The site on this predicted HicB-family nuclease of the RNase H fold, from Gammaproteobacteria, poses a mixed chemical problem. Its strands and loops are rich in carboxylates, while an adjoining helix offers threonine hydroxyls and small aliphatic patches, with an arginine just beyond its end. A binder has to cover the nonpolar parts while compensating the polar groups for the water they lose.

The target sequence: MNAQDYGITVRRVIEEGEPCFEARVRELPDVVEYADTFEEAYELAIDTIETTAEALAEQGRAMPGPQPPADDFSGRITLRVPKTLHRALAHLAEDEGVSLNQHIVTVLSYCQNAPYGAGTPES

The starting nanobody: EVQLLESGGGEVQPGGSLRLSCAASGFKFRLADMHWYRQAPGKQREWVSTIDTGGSTEYASSVKGRFTISRDNAKNTLYLQMSSLRAEDTAVYYCAKVVLFLSYGGVANYWGQGTLVTVKP

Backbone model:
């Protein structure tokens, strides 16, 4: 396993009035390392990933592998709307022969590209 | 390089006392939680005590009331004061810096060489 493939973040922080560098590992949320320089904090994080993998392997346990960051935007939204708006959207979707979800996507796409402030949507 | 060096072990009679020390280097000691573990002959290593960065302490039930963990951040040194020692406390004692995974419990990823404590019957 290559420790450099893990999501290592190093940032400058102030601890007890003194600046230092904090390293965190996204796949291993319990890993936090501190050092006086960026490079030292990064190298500690690398070393900690490697030693943790070795320790878990000796116990016959699996360690999370490196993962790309999760997509922050899944395309899924949950909304709570007034009952009257829900009914109107459902009726329009039925009239157009599309799912409620497809109709909502169409309306949102149109509104995102429409001139600001229109009182009645143009379709 | 993270280095941990334990000292202070030895032979003691039941009911006796010892103080273990651990000299730490290669990391910001004051910003790390520190731990003691022990390993008796033929057994797996077991957790003994933890002290966090704020000085809060926790103990295994088998040692609570008899052992005291402490730290000196100015000297980068961890201590374990052991009293009322019993034969079952005979073990190699290790200073540890640990990565804790909730799914796996604690996994110590840095250890010292250990210091032997023998409680003679």
């Amino acid at each position: 396993m290559n420790a450099q493939d893990y999501g290592i973040t190093v940032r400058r922080v102030i601890e007890e009035g003194e600046p230092c560098f904090e390293a965190r590992v996204r796949e291993l949320p319990d890993v936090v390392e501190y050092a006086d320089t960026f490079e030292e904090a990064y190298e500690l994080a690398i070393d900690t990933i490697e030693t943790t993998a070795e320790a878990l392997a000796e116990q016959g346990r699996a360690m999370p592998g490196p993962q790309p960051p999760a997509d922050d935007f899944s395309g899924r939204i949950t909304l709570r709307v007034p009952k009257t708006l829900h009914r109107a959207l459902a009726h329009l979707a039925e009239d157009e022969g599309v799912s409620l979800n497809q109709h909502i996507v169409t309306v949102l796409s149109y509104c995102q590209n429409a001139p600001y402030g229109a009182g009645t949507p143009e379709s | 390089e993270v280095q941990l060096l334990e000292s202070g072990g030895g032979e003691v009679q039941p009911g006796g006392s010892l103080r273990l020390s651990c000299a730490a280097s290669g990391f910001k000691f004051r910003l790390a939680d520190m731990h003691w573990y022990r390993q008796a002959p033929g057994k797996q290593r077991e957790w003994v005590s933890t002290i966090d960065t704020g000085g809060s302490t926790e103990y295994a039930s088998s040692v609570k009331g008899r052992f005291t963990i402490s730290r000196d951040n100015a000297k980068n040194t961890l201590y374990l004061q052991m009293s009322s020692l019993r034969a079952e406390d005979t073990a190699v004692y290790y200073c540890a810096k640990v990565v804790l995974f909730l799914s796996y419990g604690g996994v110590a990823n840095y250890w010292g060489q250990g210091t032997l404590v023998t409680v003679k019957p």

All structures and outcomes here are computed predictions, untested by experiment. Residues are numbered sequentially along each chain, without an antibody scheme. Each trial modifies the reference, the best design so far.

The first trial changes leucine 102 to phenylalanine and serine 103 to aspartate in the binder's CDR3. Leu102 grazes the target's Asp30, and Ser103 has no lasting partner. Predicted binding is unchanged, so the starting design remains the reference. Phe102 makes a backbone hydrogen bond to Asp30, but neither new side chain finds a steady contact, which may explain the indifference.

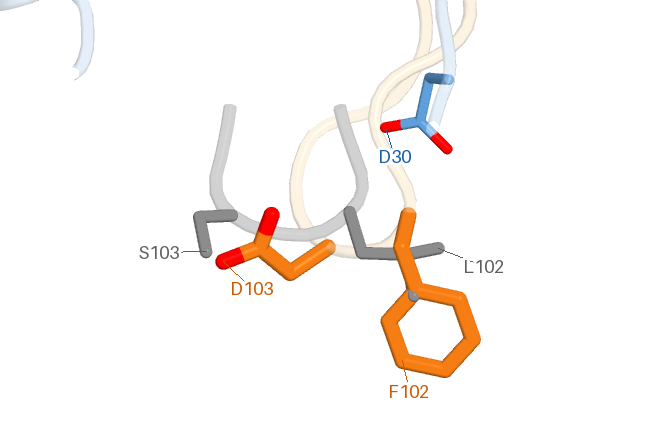
Leucine 102 to phenylalanine and serine 103 to aspartate near target Asp30, with old side chains gray, new ones orange and target residues blue. The close-ups each come from a single predicted structure, whose polar contacts are dashed; the description keeps to bonds found in a majority of the models.

Next come phenylalanine 101 to valine and asparagine 109 to histidine. Phe101 rests on the target's Thr52 and bonds through its backbone to Asp30, while Asn109 hydrogen-bonds to the helix at Thr51 and Thr52. The pair is predicted to be harmless but is not kept. Both new residues merely brush the target, suggesting that the lost bonds bring little net benefit.

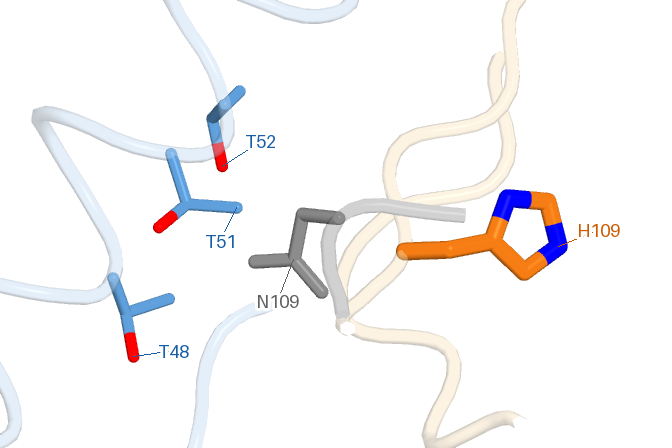
Asparagine 109 to histidine beside target Thr48, Thr51 and Thr52.

The third trial takes valine 99 to leucine and leucine 100 to phenylalanine. Val99 sits against the target's Val31, and Leu100 skims its Asp30. Predicted binding is weaker. The larger residues keep those contacts, but the binder's Lys28 loses target Cys20 and its Val107 loses target Ala55, perhaps because the added bulk shifts the fit.

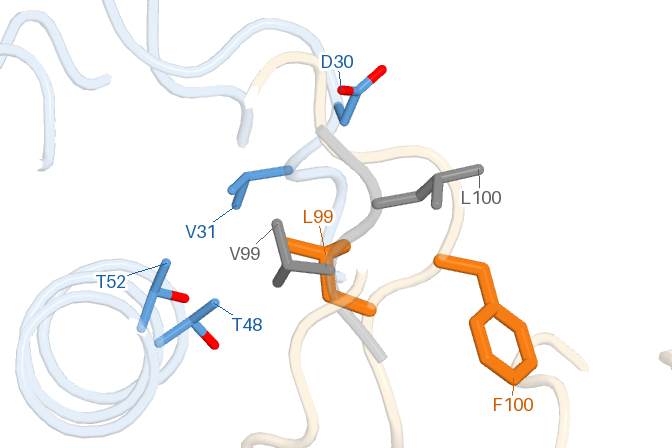
Valine 99 to leucine and leucine 100 to phenylalanine, with target Asp30, Val31, Thr48 and Thr52.

The fourth trial pairs leucine 102 to serine with tyrosine 104 to aspartate. Leu102 hardly reaches the target's Asp30, whereas Tyr104 lies against its Leu56 and Arg61, with a backbone hydrogen bond to the latter. Predicted binding is improved, and this design becomes the reference. Neither new residue holds a steady contact, so the contacts do not explain the gain.

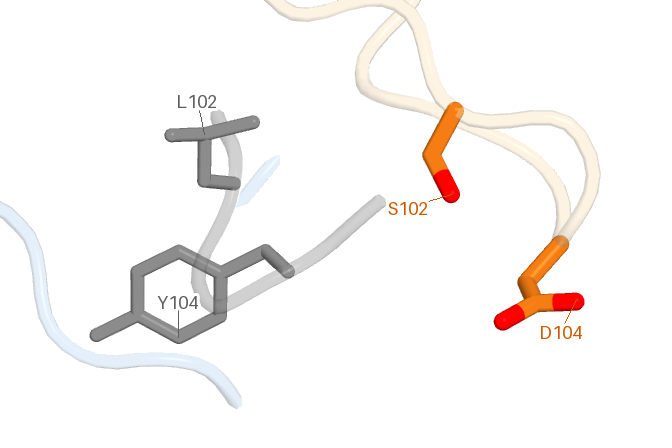
Tyrosine 104 to aspartate and leucine 102 to serine, with the old binder laid onto the new pose and no target residue close enough to draw.

On this background, the fifth trial changes serine 103 to aspartate and asparagine 109 to histidine. Ser103 is free of the target, while Asn109 bonds to its Thr51, Thr52 and Thr48 backbone. The combination is expected to reduce affinity. His109 gives up those bonds, although the binder's Lys28 gains a salt bridge to target Glu18. Both replacements were tolerated in other pairings, so context seems to matter; Asp103 might now repel the neighboring Asp104.

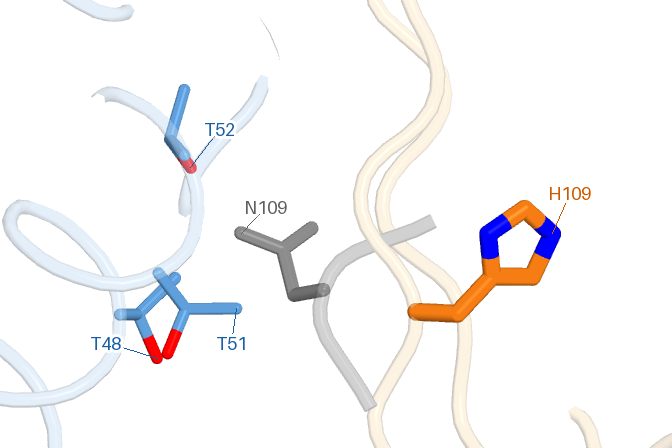
Asparagine 109 to histidine, facing target Thr48, Thr51 and Thr52.

Valine 99 to isoleucine is then tried with serine 102 to phenylalanine. Val99 nestles against the target's Asp30 and Val31, and Ser102 has no regular contact. Predicted binding is reduced. Phe102 reaches the target's Leu56 and Arg61, but Ile99 loses valine's packing, hinting that even one extra carbon fits poorly there.

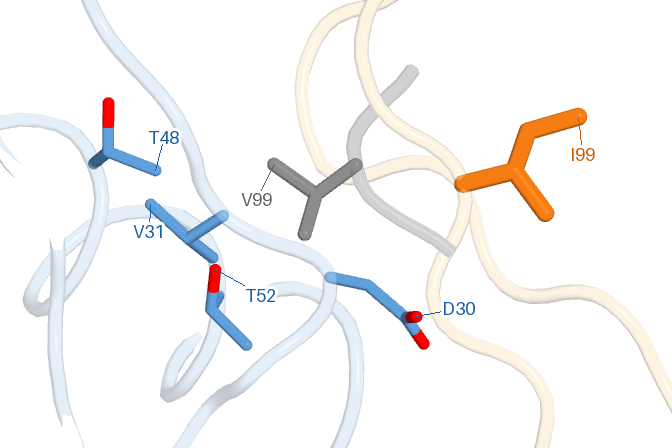
Valine 99 to isoleucine among target Asp30, Val31, Thr48 and Thr52.

The seventh trial changes arginine 30 to glutamine in CDR1 and asparagine 109 to leucine. Arg30 forms salt bridges with the target's Glu16 and Glu18, and Asn109 bonds to the helix threonines. Predicted binding stays about level, and the reference stands. Both sets of polar contacts disappear, while Asp104 gains a backbone bond to target Arg61 and Val99 moves from target Val31 to Thr48. Such adjustments may offset the losses.

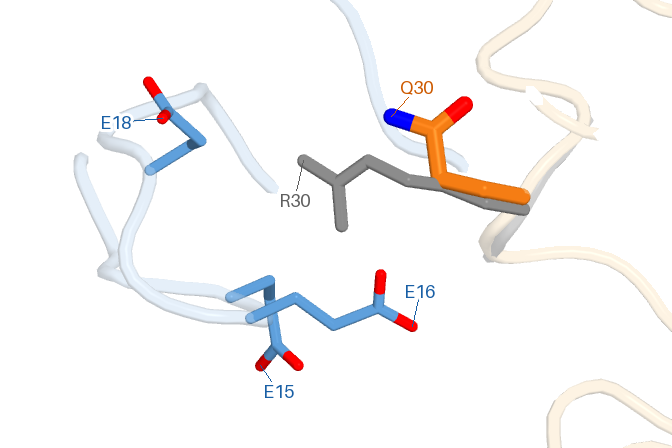
Arginine 30 to glutamine near target Glu15, Glu16 and Glu18.

Arginine 30 to lysine follows, together with tyrosine 110 to asparagine. Arg30 bridges the same two glutamates, while Tyr110 hydrogen-bonds to the target's Asp47 and Thr48 and leans on Asp47 and Thr51. This variant is expected to be a weaker binder. Lys30 keeps only the Glu18 bridge, and Asn110 scarcely meets Thr51. Since the previous trial tolerated losing Arg30, the missing tyrosine is the likelier cause.

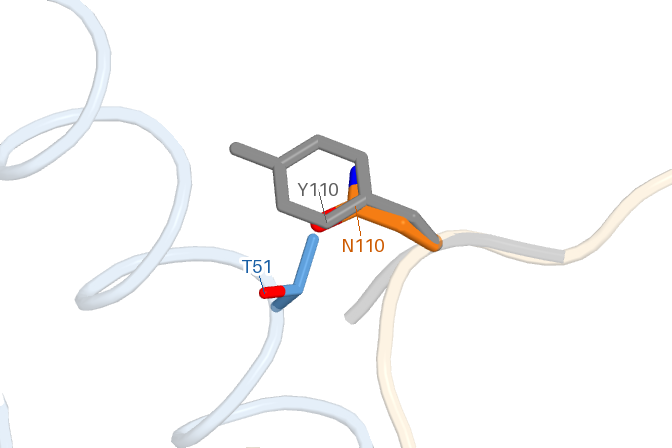
Tyrosine 110 to asparagine beside target Thr51, with the old binder laid onto the new pose.

The ninth trial takes valine 99 to asparagine and tyrosine 110 to glutamine, altering the residues that cover the target's Asp30–Val31 loop and its helix around Asp47. Predicted binding is much weaker. Gln110 still bonds to Asp47 and Thr48 but no longer packs against Asp47, and Asn99 only grazes Asp30. Hydrogen bonds apparently cannot stand in for the lost nonpolar surface.

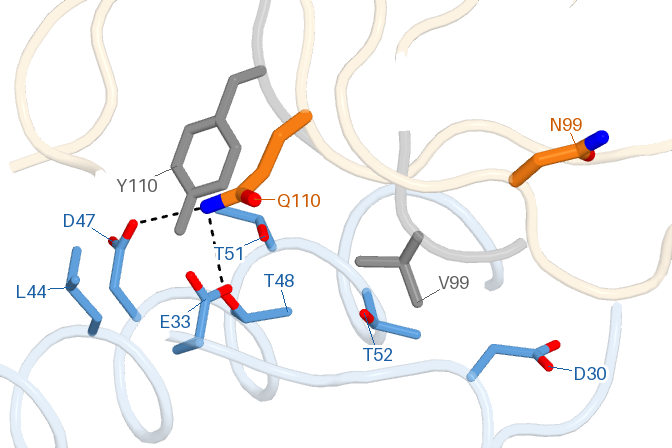
Tyrosine 110 to glutamine and valine 99 to asparagine, with target residues including Asp30, Asp47, Thr48 and Thr51.

The tenth trial changes valine 99 to lysine and valine 107 to asparagine. The first valine touches the target's Asp30 and Val31, the second its Ala55 and Leu56. The pair is predicted to be very harmful. No reliable pose emerges, so contacts cannot be assigned, but placing charged and polar groups against two aliphatic patches is plausibly costly.

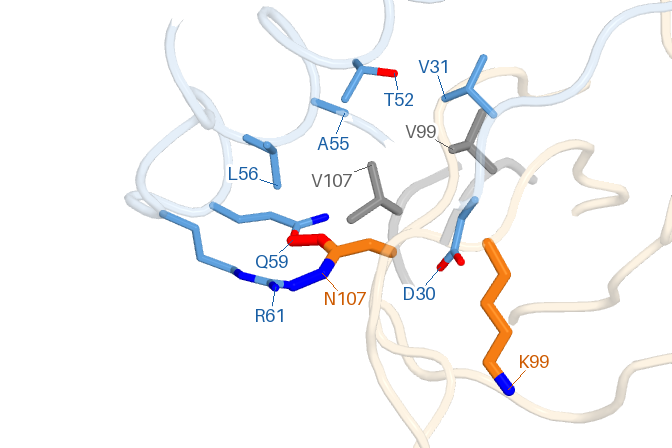
Valine 99 to lysine and valine 107 to asparagine, with target residues including Asp30, Val31, Ala55 and Leu56.

Threonine 53 to serine, in CDR2, is next combined with asparagine 109 to leucine. Thr53 has no stable target contact, and Asn109 bonds to the three helix threonines. Predicted binding is sharply reduced. Ser53 remains uninvolved, and Leu109 just brushes the target's Thr51 and Ala55. Leu109 was tolerated earlier, so Thr53 might support the binder's own structure, but the contacts leave this unexplained.

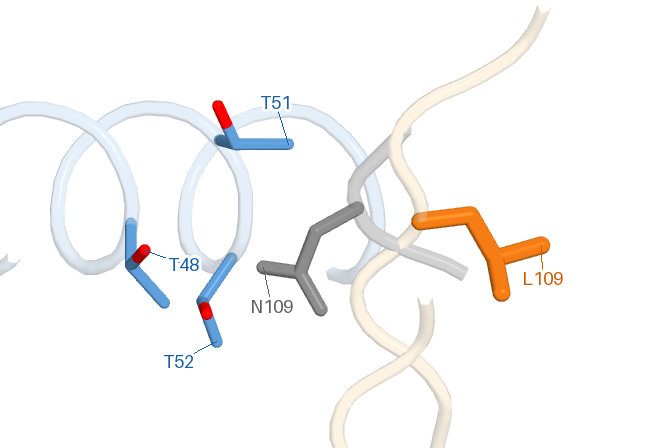
Asparagine 109 to leucine beside target Thr48, Thr51 and Thr52.

The twelfth trial takes lysine 28 to methionine and valine 107 to histidine. Lys28, in CDR1, lies along the target's Tyr34 and Ala35 and pairs with Asp36, while Val107 covers its Ala55 and Leu56. These replacements are expected to reduce affinity. Met28 packs more widely, adding target Cys20, but cannot form the salt bridge, and His107 leaves the aliphatic patch to bond with target Gln59. Either loss could be responsible.

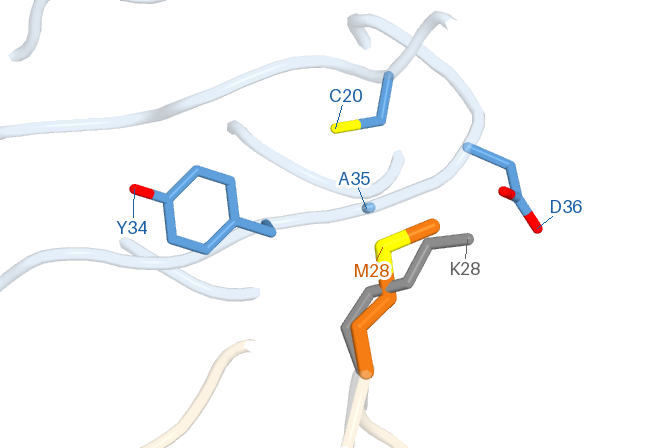
Lysine 28 to methionine against target Cys20, Tyr34, Ala35 and Asp36.

The thirteenth trial changes serine 103 to glycine and asparagine 109 to alanine. Ser103 still lacks a partner, and Asn109 still bonds to the target's threonines. Predicted binding is greatly improved, making this the new reference. Ala109 hardly touches target Thr51, but Gly103 and Ser102 both make backbone hydrogen bonds to target Arg61. Ser102 also bonds to target Gln59, Asp104 forms a salt bridge with Arg61, and Val99 shifts from target Val31 to Thr48. Glycine's flexibility may let the loop settle while alanine eases crowding at the helix, though neither replacement is tested alone.

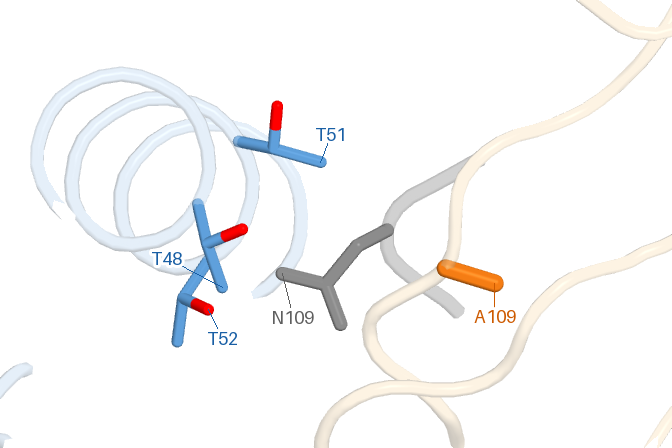
Asparagine 109 to alanine beside target Thr48, Thr51 and Thr52.

Aspartate 104 to tyrosine is then paired with glycine 105 to glutamate. Asp104 holds the salt bridge to target Arg61, and Gly105 has no steady partner. Predicted binding is weaker. The restored tyrosine finds no lasting contact, Glu105 skims target Gln59, and Gly103 loses its bond to Arg61. Both charge pairing and loop shape probably suffer.

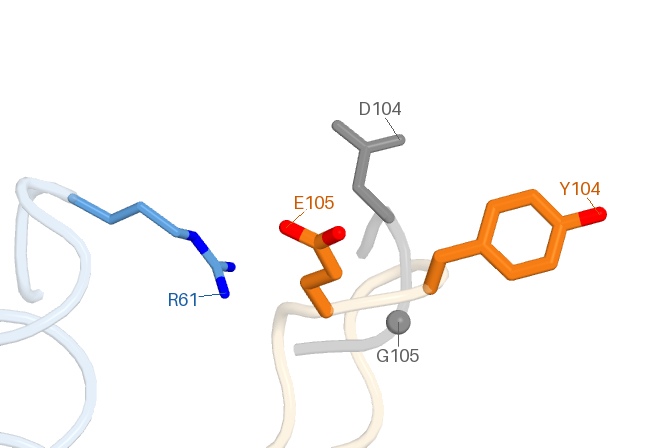
Aspartate 104 to tyrosine and glycine 105 to glutamate near target Arg61.

The fifteenth trial changes aspartate 104 to glutamate and tyrosine 110 to threonine. Asp104 pairs with the target's Arg61, and Tyr110 spans its Asp47, Thr48 and Thr51. The result is expected to be a far weaker binder. Glu104 keeps the charge but loses the bridge, Thr110 barely reaches Thr51, and the bonds from Ser102 and Gly103 vanish. Two CDR3 anchors seem to fail together.

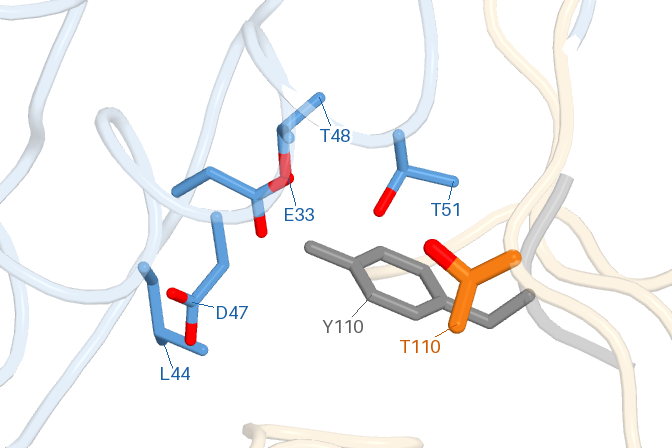
Tyrosine 110 to threonine, with target Glu33, Leu44, Asp47, Thr48 and Thr51.

The best design overall comes from the thirteenth trial. It carries Ser102, Gly103, Asp104 and Ala109, with a confidently modelled interface and predicted binding far stronger than at the start.

Its sequence: EVQLLESGGGEVQPGGSLRLSCAASGFKFRLADMHWYRQAPGKQREWVSTIDTGGSTEYASSVKGRFTISRDNAKNTLYLQMSSLRAEDTAVYYCAKVVLFSGDGGVAAYWGQGTLVTVKP

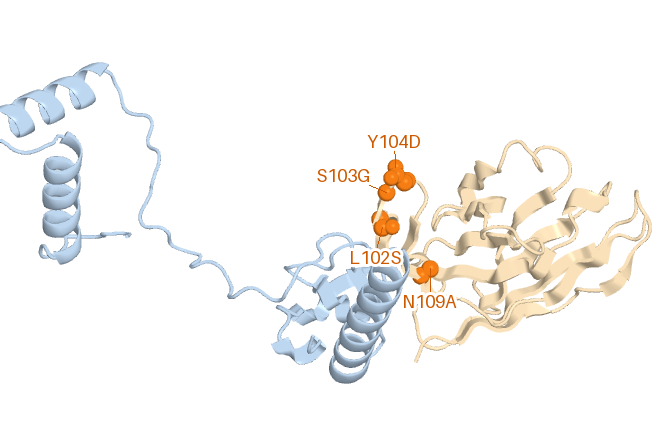
The whole final complex, with the target pale blue, the binder pale orange and side chains that differ from the start as orange spheres.

Against this target, the predictions favor a binder that meets the acidic strands and loops with positive charge: Lys28 at target Asp36, Lys97 at target Glu33 and, more dispensably, Arg30 at target Glu16 and Glu18. Leu31 adds packing against target Glu15 and Tyr34, though like Lys97 it was never varied. Along the helix they favor tyrosine at binder position 110 and compact valines at 99 and 107, the last ending with a backbone bond to target Gln59. Alanine suffices at 109 when paired with a small, flexible Ser102–Gly103–Asp104 segment that engages target Gln59 and Arg61. Because replacements always came in pairs, individual blame remains an inference, but the predictions argue against enlarging Val99, making either valine polar, removing the Tyr110 ring or putting longer side chains into the loop at 104 and 105.